Substitutions in a nanobody against UPF0235 protein A3840_02065

The target was the alphaproteobacterial UPF0235 protein A3840_02065: MQASGLILHVRVTPNAGRDAIMGVESRDDGTSVLRVRVAAVPDKGKANAALMALLARALDVPKSSLSLVSGETGRIKALAVKGDADLLAARARALA

The starting binder was a nanobody: QVQLQESGGGLVQPGGSLRLSCAASGFSSSTERMRWYRQAPGEEREFVAFIRISDGSTNYADSVKGRFTISRDNGKNTLYLQMNSLKPEDTAVYFCVAEFAPYLQSWGQGTQVTVSS

Predicted structure:
Amino acid sequence: MQASGLILHVRVTPNAGRDAIMGVESRDDGTSVLRVRVAAVPDKGKANAALMALLARALDVPKSSLSLVSGETGRIKALAVKGDADLLAARARALA
Amino acid sequence: QVQLQESGGGLVQPGGSLRLSCAASGFSSSTERMRWYRQAPGEEREFVAFIRISDGSTNYADSVKGRFTISRDNGKNTLYLQMNSLKPEDTAVYFCVAEFAPYLQSWGQGTQVTVSS
Repeated sequence: MQASGLILHVRVTPNAGRDAIMGVESRDDGTSVLRVRVAAVPDKGKANAALMALLARALDVPKSSLSLVSGETGRIKALAVKGDADLLAARARALA
Repeated sequence: QVQLQESGGGLVQPGGSLRLSCAASGFSSSTERMRWYRQAPGEEREFVAFIRISDGSTNYADSVKGRFTISRDNGKNTLYLQMNSLKPEDTAVYFCVAEFAPYLQSWGQGTQVTVSS
């Protein structure tokens, strides 16, 4: 087992009017997701690429530091992000 | 990078006890909560318990309340889950999770707990 790093949990609405981060959604099981809208169509890969580009800009990290871990075809996605946990936590809170 | 490693899983008879541990490395002062989740074969992940780092307050899923206790050491590097009165339905892979912000977490790889006679 060599998994490491931080996981971002997001809910994506594709084919929206614009790319936007909409805020945090709290769920009944005590978890939270970041609600994100992307203009890209839900064609395989296009919405995921737009999501990763938007998050990289919003968190001020290289796009190469993000990768999709789960939810490739679903709207609830988990993305791995490489970086310093304290810095990323501060940036993540600023988006909320 | 923050890494989490669970241990202490195994096979136990119904009514038995296990204590799970989660060692954290690459510690972050930004950790808000530590959590346990579990996932049984063919099922969705299920919340088990959390502890808030700032005040030590705890929360439990109804299915484990009164049987499981989440705690952490004073050094802030190890999370525990004491599991008593174990039932076959507690069989699952148990995951340790560090939550740094809403929607930003670090997950361990899991430890298997099997409750069977």

The site combined target strands carrying Ile7, Leu8, His9, Val24, Val33 and Leu34, the neighbouring N-terminal loop, and a helix running through Asp86, Ala89, Ala92 and Arg93. The binder's CDR3 lay between strands and helix, while CDR1 met the helix. Residues are numbered sequentially along each chain, not by an antibody scheme. All structures and binding outcomes here were computed, and none was measured. Each step substituted binder residues in the reference, the best design up to that point.

In silico, the affinity of the Tyr103→Trp/Ser106→Thr variant fell far below that of the reference. In CDR3, Tyr103 had nestled among the target's Leu8, Val24, Val33, Leu34 and Ala92, and Ser106 had hydrogen-bonded to the target's Gly5 backbone. The variant could not be placed reliably. Tryptophan may have overfilled the pocket, but either substitution could have been responsible.

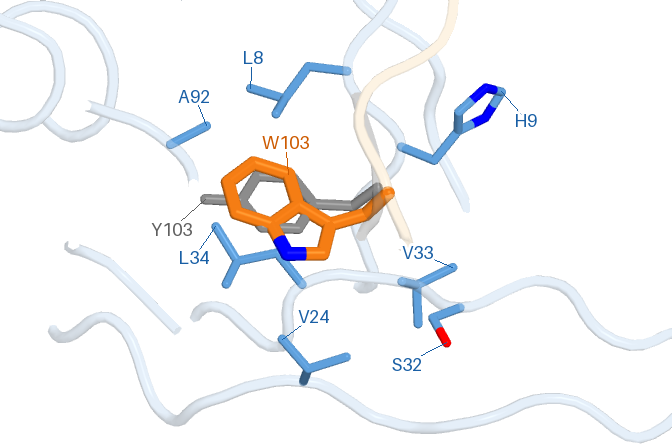
Tyr103→Trp near target Leu8, Val24 and Leu34, with the old side chain gray, the new one orange and target residues blue. These views use one predicted model apiece and draw its polar contacts as dashes; a bond that most other predictions lack is treated as absent in the text.

With Leu104→Glu applied to CDR3, predicted binding dropped sharply. Leucine had rested against the target's Leu8, Leu88, Ala89 and Ala92, and no dependable complex emerged with glutamate. Burying a charge among nonpolar side chains was the probable cost.

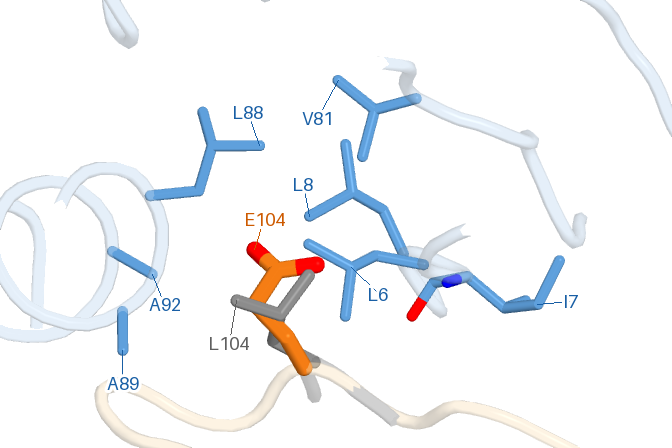
Leu104→Glu, overlaid on the reference's pose, near target Leu8, Leu88 and Ala92.

Introducing Thr31→Ile/Tyr103→Phe raised predicted binding, and this variant became the reference. Phenylalanine gave up tyrosine's hydrogen bond to the target's Ala92 backbone but kept its nonpolar neighbours and the backbone pairing with target His9. In CDR1, Ile31 grazed the target's Arg93, where threonine had made no lasting contact. The pocket may have suited a ring without a hydroxyl, although neither substitution was tested alone.

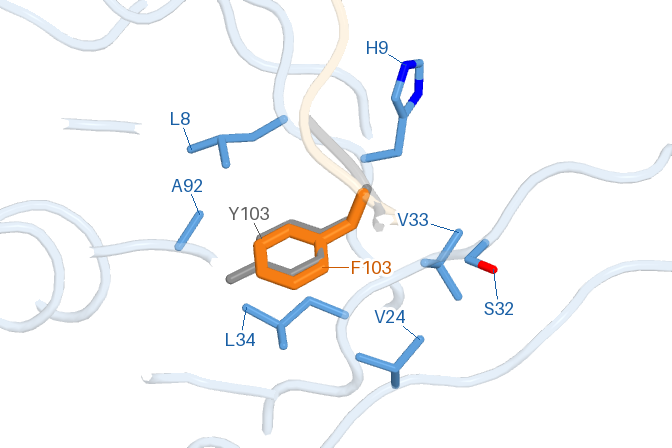
Tyr103→Phe among target Leu8, Val24, Val33, Leu34 and Ala92.

The Glu32→Trp variant was predicted to bind about as well as the reference and was not kept. This CDR1 glutamate had formed a salt bridge with the target's Arg93, which tryptophan merely brushed. The bridge apparently contributed little, as is common for ion pairs near solvent.

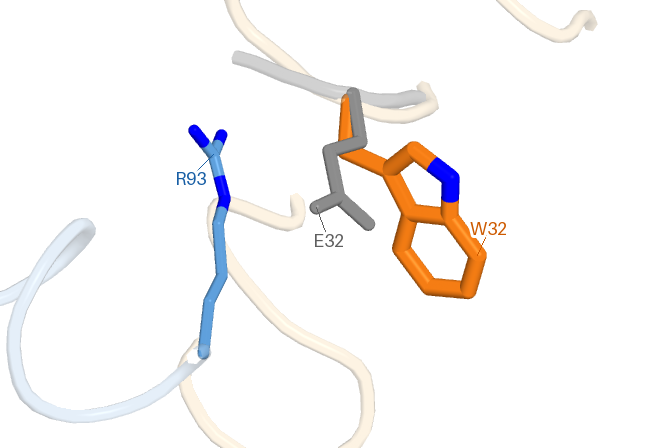
Glu32→Trp beside target Arg93.

The computed affinity of the Glu32→Tyr variant was on par with the reference, which stayed in place. Tyrosine also traded the salt bridge for a glancing contact with target Arg93, while the binder's Ala101 settled against target Ala92. Neither aromatic residue offered an advantage here.

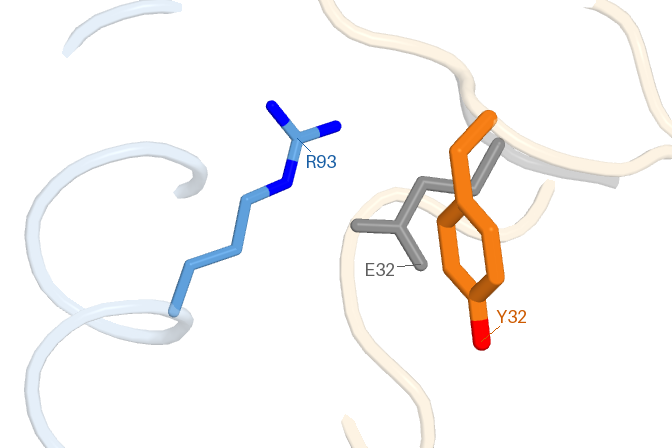
Glu32→Tyr beside target Arg93.

When Pro102→Lys was applied, predicted binding stayed flat, and proline was retained. This CDR3 residue had only skimmed the target's Val24 and Ser32. Lysine leaned more fully on Val24, presumably through its hydrocarbon stem, but the closer contact brought no evident benefit.

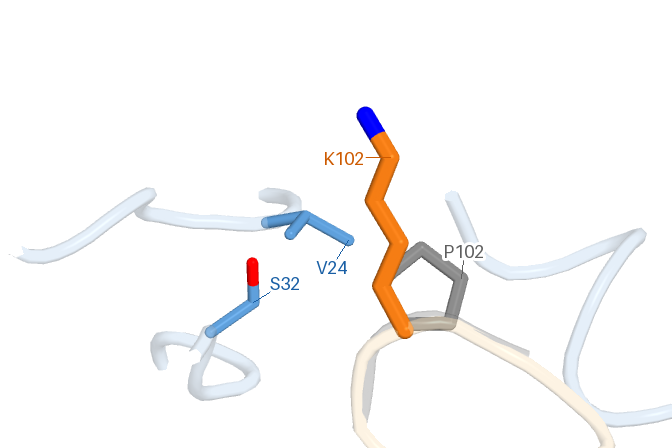
Pro102→Lys near target Val24 and Ser32.

Introducing Leu104→Ile lowered predicted binding. Isoleucine kept leucine's contacts with the target's Leu6, Leu8 and Ala92 but missed Leu88, and the binder's Phe103 lost touch with Leu8. The two isomers are similarly hydrophobic, so branching closer to the backbone probably disturbed the fit.

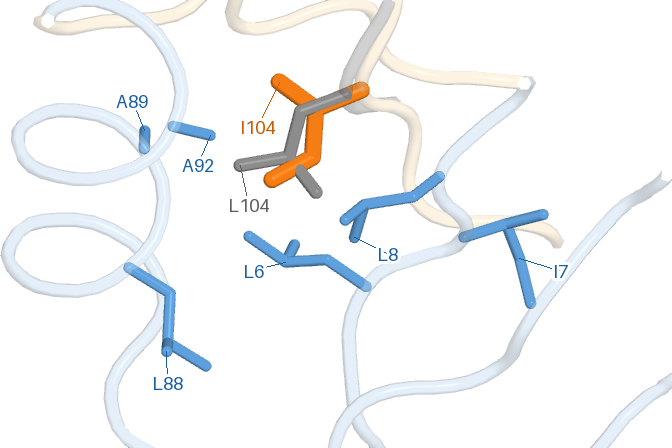
Leu104→Ile among target Leu6, Leu8, Leu88 and Ala92.

The Ser28→Tyr/Ser30→Pro variant was expected to bind about as avidly as the reference and was set aside. Both CDR1 serines had hydrogen-bonded to the target's Asp86. Tyr28 reached it through the backbone instead, while Pro30 kept only a backbone bond to target Arg93. The binder's Ser29 formed new bonds to Asp86, which may have compensated.

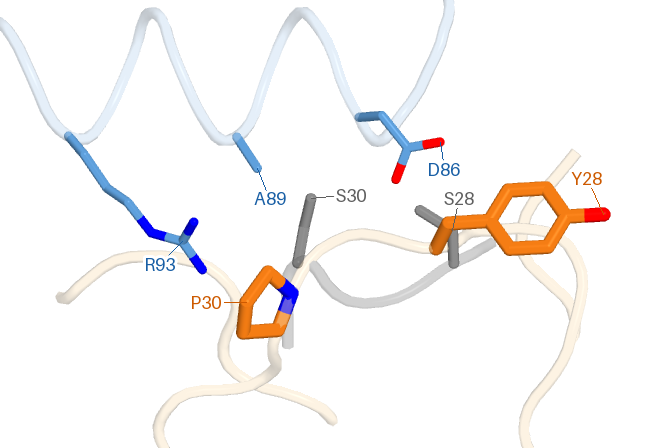
Ser28→Tyr/Ser30→Pro near target Asp86, Ala89 and Arg93.

In silico, the affinity of the Phe100→Glu/Phe103→Ile variant declined steeply. In CDR3, Phe100 had covered the target's Leu6, Ala85 and Ala89, while Phe103 had filled the pocket by Val24 and Leu34. With both rings gone, no credible binding arrangement was found. Lost nonpolar packing was a plausible cause, though the blame could not be divided.

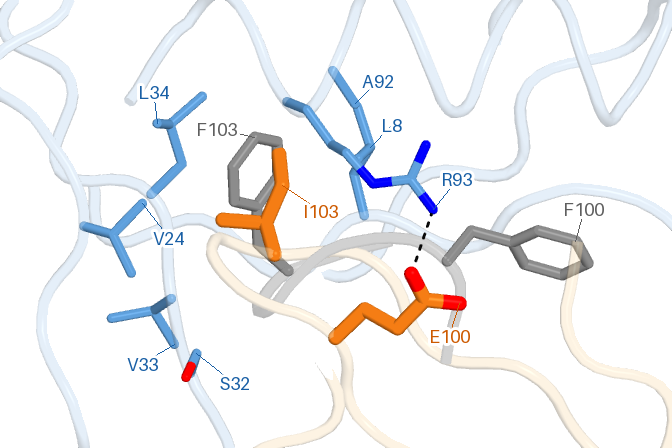
Phe100→Glu/Phe103→Ile near target Leu8, Val24, Leu34 and Arg93.

With Phe100→Tyr/Leu104→Tyr applied, predicted binding went far down. Tyr100 preserved phenylalanine's contacts, and Tyr104 added the target's Ile7, Val81 and Ala89 to those of leucine. The contacts alone did not explain the loss. Crowding or a buried hydroxyl at either position might have done so, since touching more residues does not guarantee a better fit.

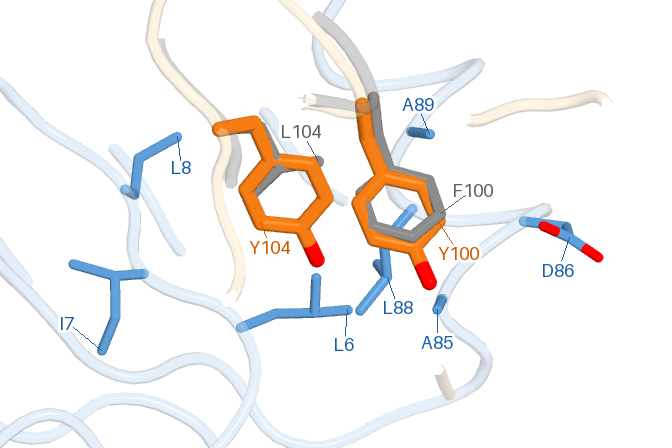
Phe100→Tyr/Leu104→Tyr near target Leu6, Leu8, Ala85 and Leu88.

Introducing Ser30→His/Ile31→Trp weakened predicted binding. Histidine kept the backbone bond to the target's Arg93 but lost serine's hold on Asp86, and tryptophan made no stable contact where isoleucine had brushed Arg93. The binder's Phe100 also lost target Ala85 and Ala89, suggesting that added bulk in CDR1 had unsettled the fit along the helix.

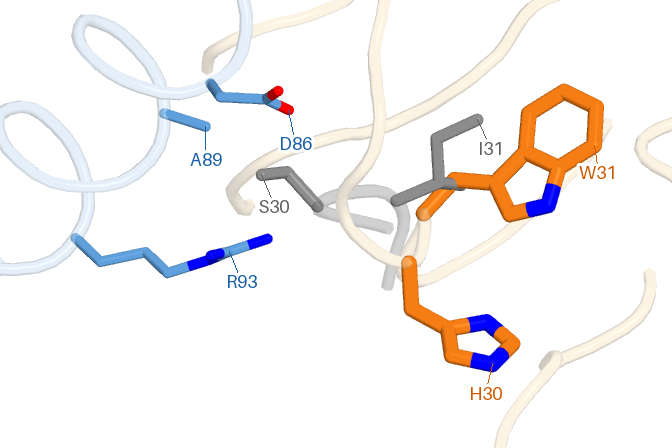
Ser30→His/Ile31→Trp near target Asp86, Ala89 and Arg93.

The Phe100→Asn variant was predicted to bind far less avidly than the reference. Asparagine retained the backbone bond to the target's Arg93 but none of the ring's packing against Leu6, Ala85 and Ala89. New binder contacts with target Gly30, Thr31 and Val24 did not make up for it. This isolated substitution suggested that the nonpolar ring mattered greatly.

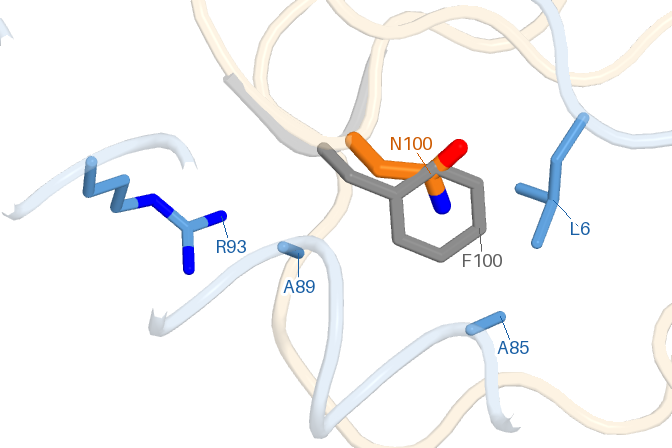
Phe100→Asn near target Leu6, Ala85, Ala89 and Arg93.

The modelled affinity of the Phe103→Asn variant declined relative to the reference. Asparagine still paired with the target's His9 through the backbone and touched Val33, but it lost Leu8, Val24, Leu34 and Ala92. A small polar side chain probably left this hydrophobic pocket underfilled.

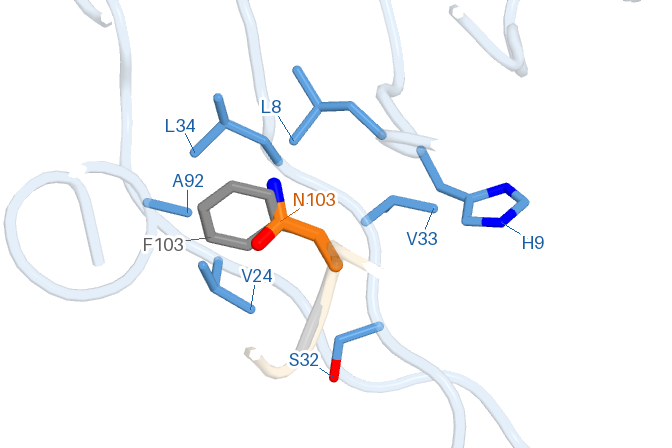
Phe103→Asn among target Leu8, His9, Val24, Val33 and Leu34.

When Ser28→Ala was applied, predicted binding held level, and the reference was unchanged. Alanine lacked serine's hydroxyl but bonded to the target's Asp86 through its backbone. As with tyrosine earlier, the main chain seemed able to stand in for the side chain.

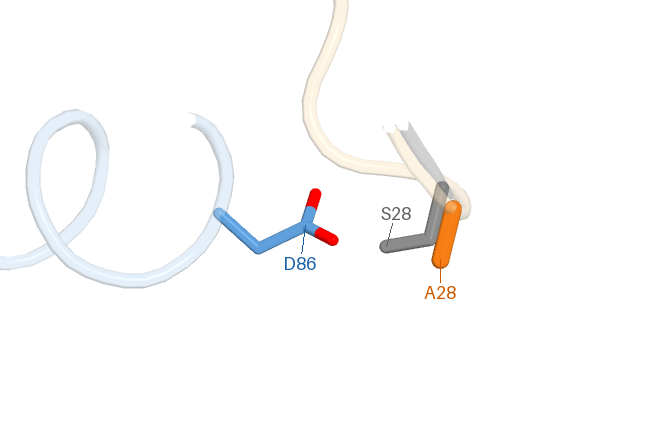
Ser28→Ala beside target Asp86.

Introducing Phe100→Arg greatly lowered predicted binding, and the complex could not be modelled with confidence. Arginine put a positive charge where the ring had met the target's Leu6, Ala85 and Ala89, close to target Arg93. Like the asparagine result, this pointed to a surface that favored a nonpolar partner.

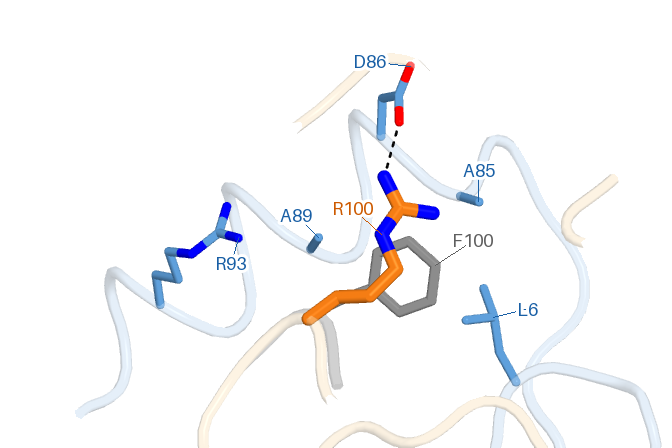
Phe100→Arg near target Leu6, Ala85, Ala89 and Arg93.

The Ala101→Thr variant was predicted to bind more avidly than the reference and replaced it. In CDR3, alanine had scarcely reached the target's Ala92 and Arg93, whereas threonine sat against both. The binder's Phe103 gained target Ala96, although Leu104 lost Ala92. The slightly larger side chain probably filled a gap beside the helix.

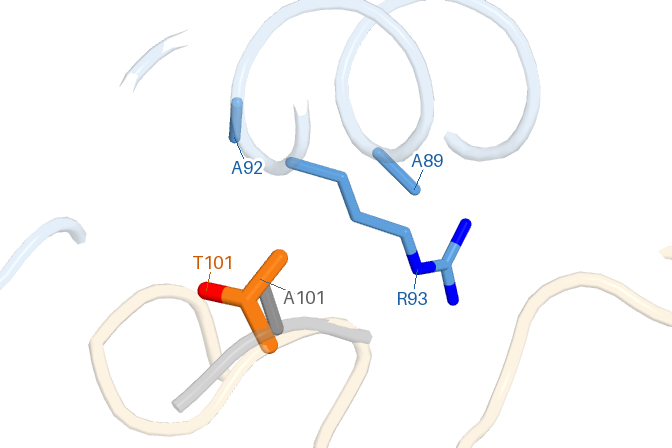
Ala101→Thr near target Ala89, Ala92 and Arg93.

In silico, the affinity of the Gln105→Asp variant improved over the reference, and it was carried forward. This CDR3 aspartate kept glutamine's backbone pairing with the target's Ile7 and its hydrogen bond to His9, and it also lay snugly against His9. A short acidic side chain may have suited the histidine, particularly if that was partly protonated. The gain came even though the binder's Leu104 lost target Leu88.

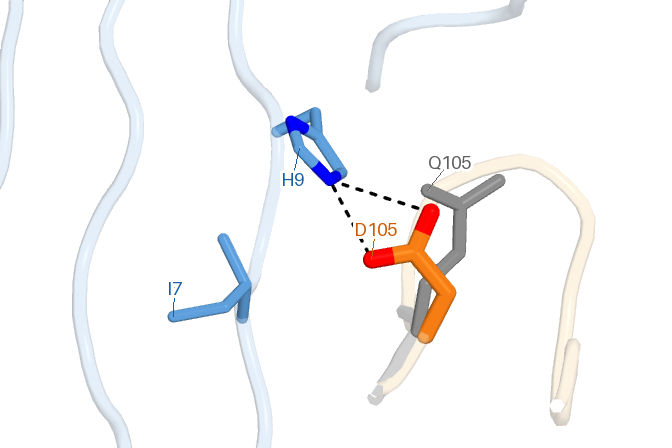
Gln105→Asp beside target Ile7 and His9.

The best design overall carried Thr31→Ile/Ala101→Thr/Tyr103→Phe/Gln105→Asp. It was predicted to bind far better than the starting nanobody, with a confidently modelled interface.

Its sequence was: QVQLQESGGGLVQPGGSLRLSCAASGFSSSIERMRWYRQAPGEEREFVAFIRISDGSTNYADSVKGRFTISRDNGKNTLYLQMNSLKPEDTAVYFCVAEFTPFLDSWGQGTQVTVSS

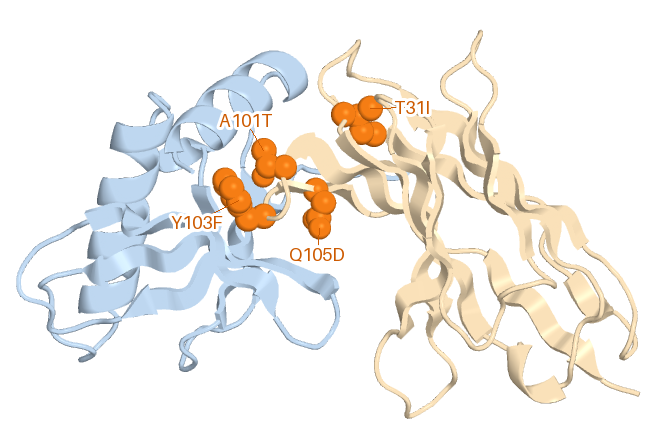
The whole final complex, with the target pale blue, the binder pale orange and side chains that differ from the start as orange spheres.

The predictions favored a binder whose CDR3 carried the interface with well-fitted nonpolar side chains: phenylalanine at 100 over the target's Leu6, Ala85 and Ala89, phenylalanine at 103 in the pocket by Val24 and Leu34, and leucine at 104 against Leu8. They also favored threonine at 101 against the target's helix, aspartate at 105 beside its His9, and backbone pairing with its Ile7 and His9. In CDR1, the preferred design kept hydrogen bonds to target Asp86 and had isoleucine at 31, whose own contribution remained unresolved. Binder positions 28, 32 and 102 tolerated the replacements tried.

The predictions argued against charged or small polar residues in place of the nonpolar anchors, and against even isoleucine at 104. Bulkier residues at 30 and 31, tryptophan at 103 and tyrosines at 100 and 104 also appeared best avoided, although that evidence came only from paired substitutions.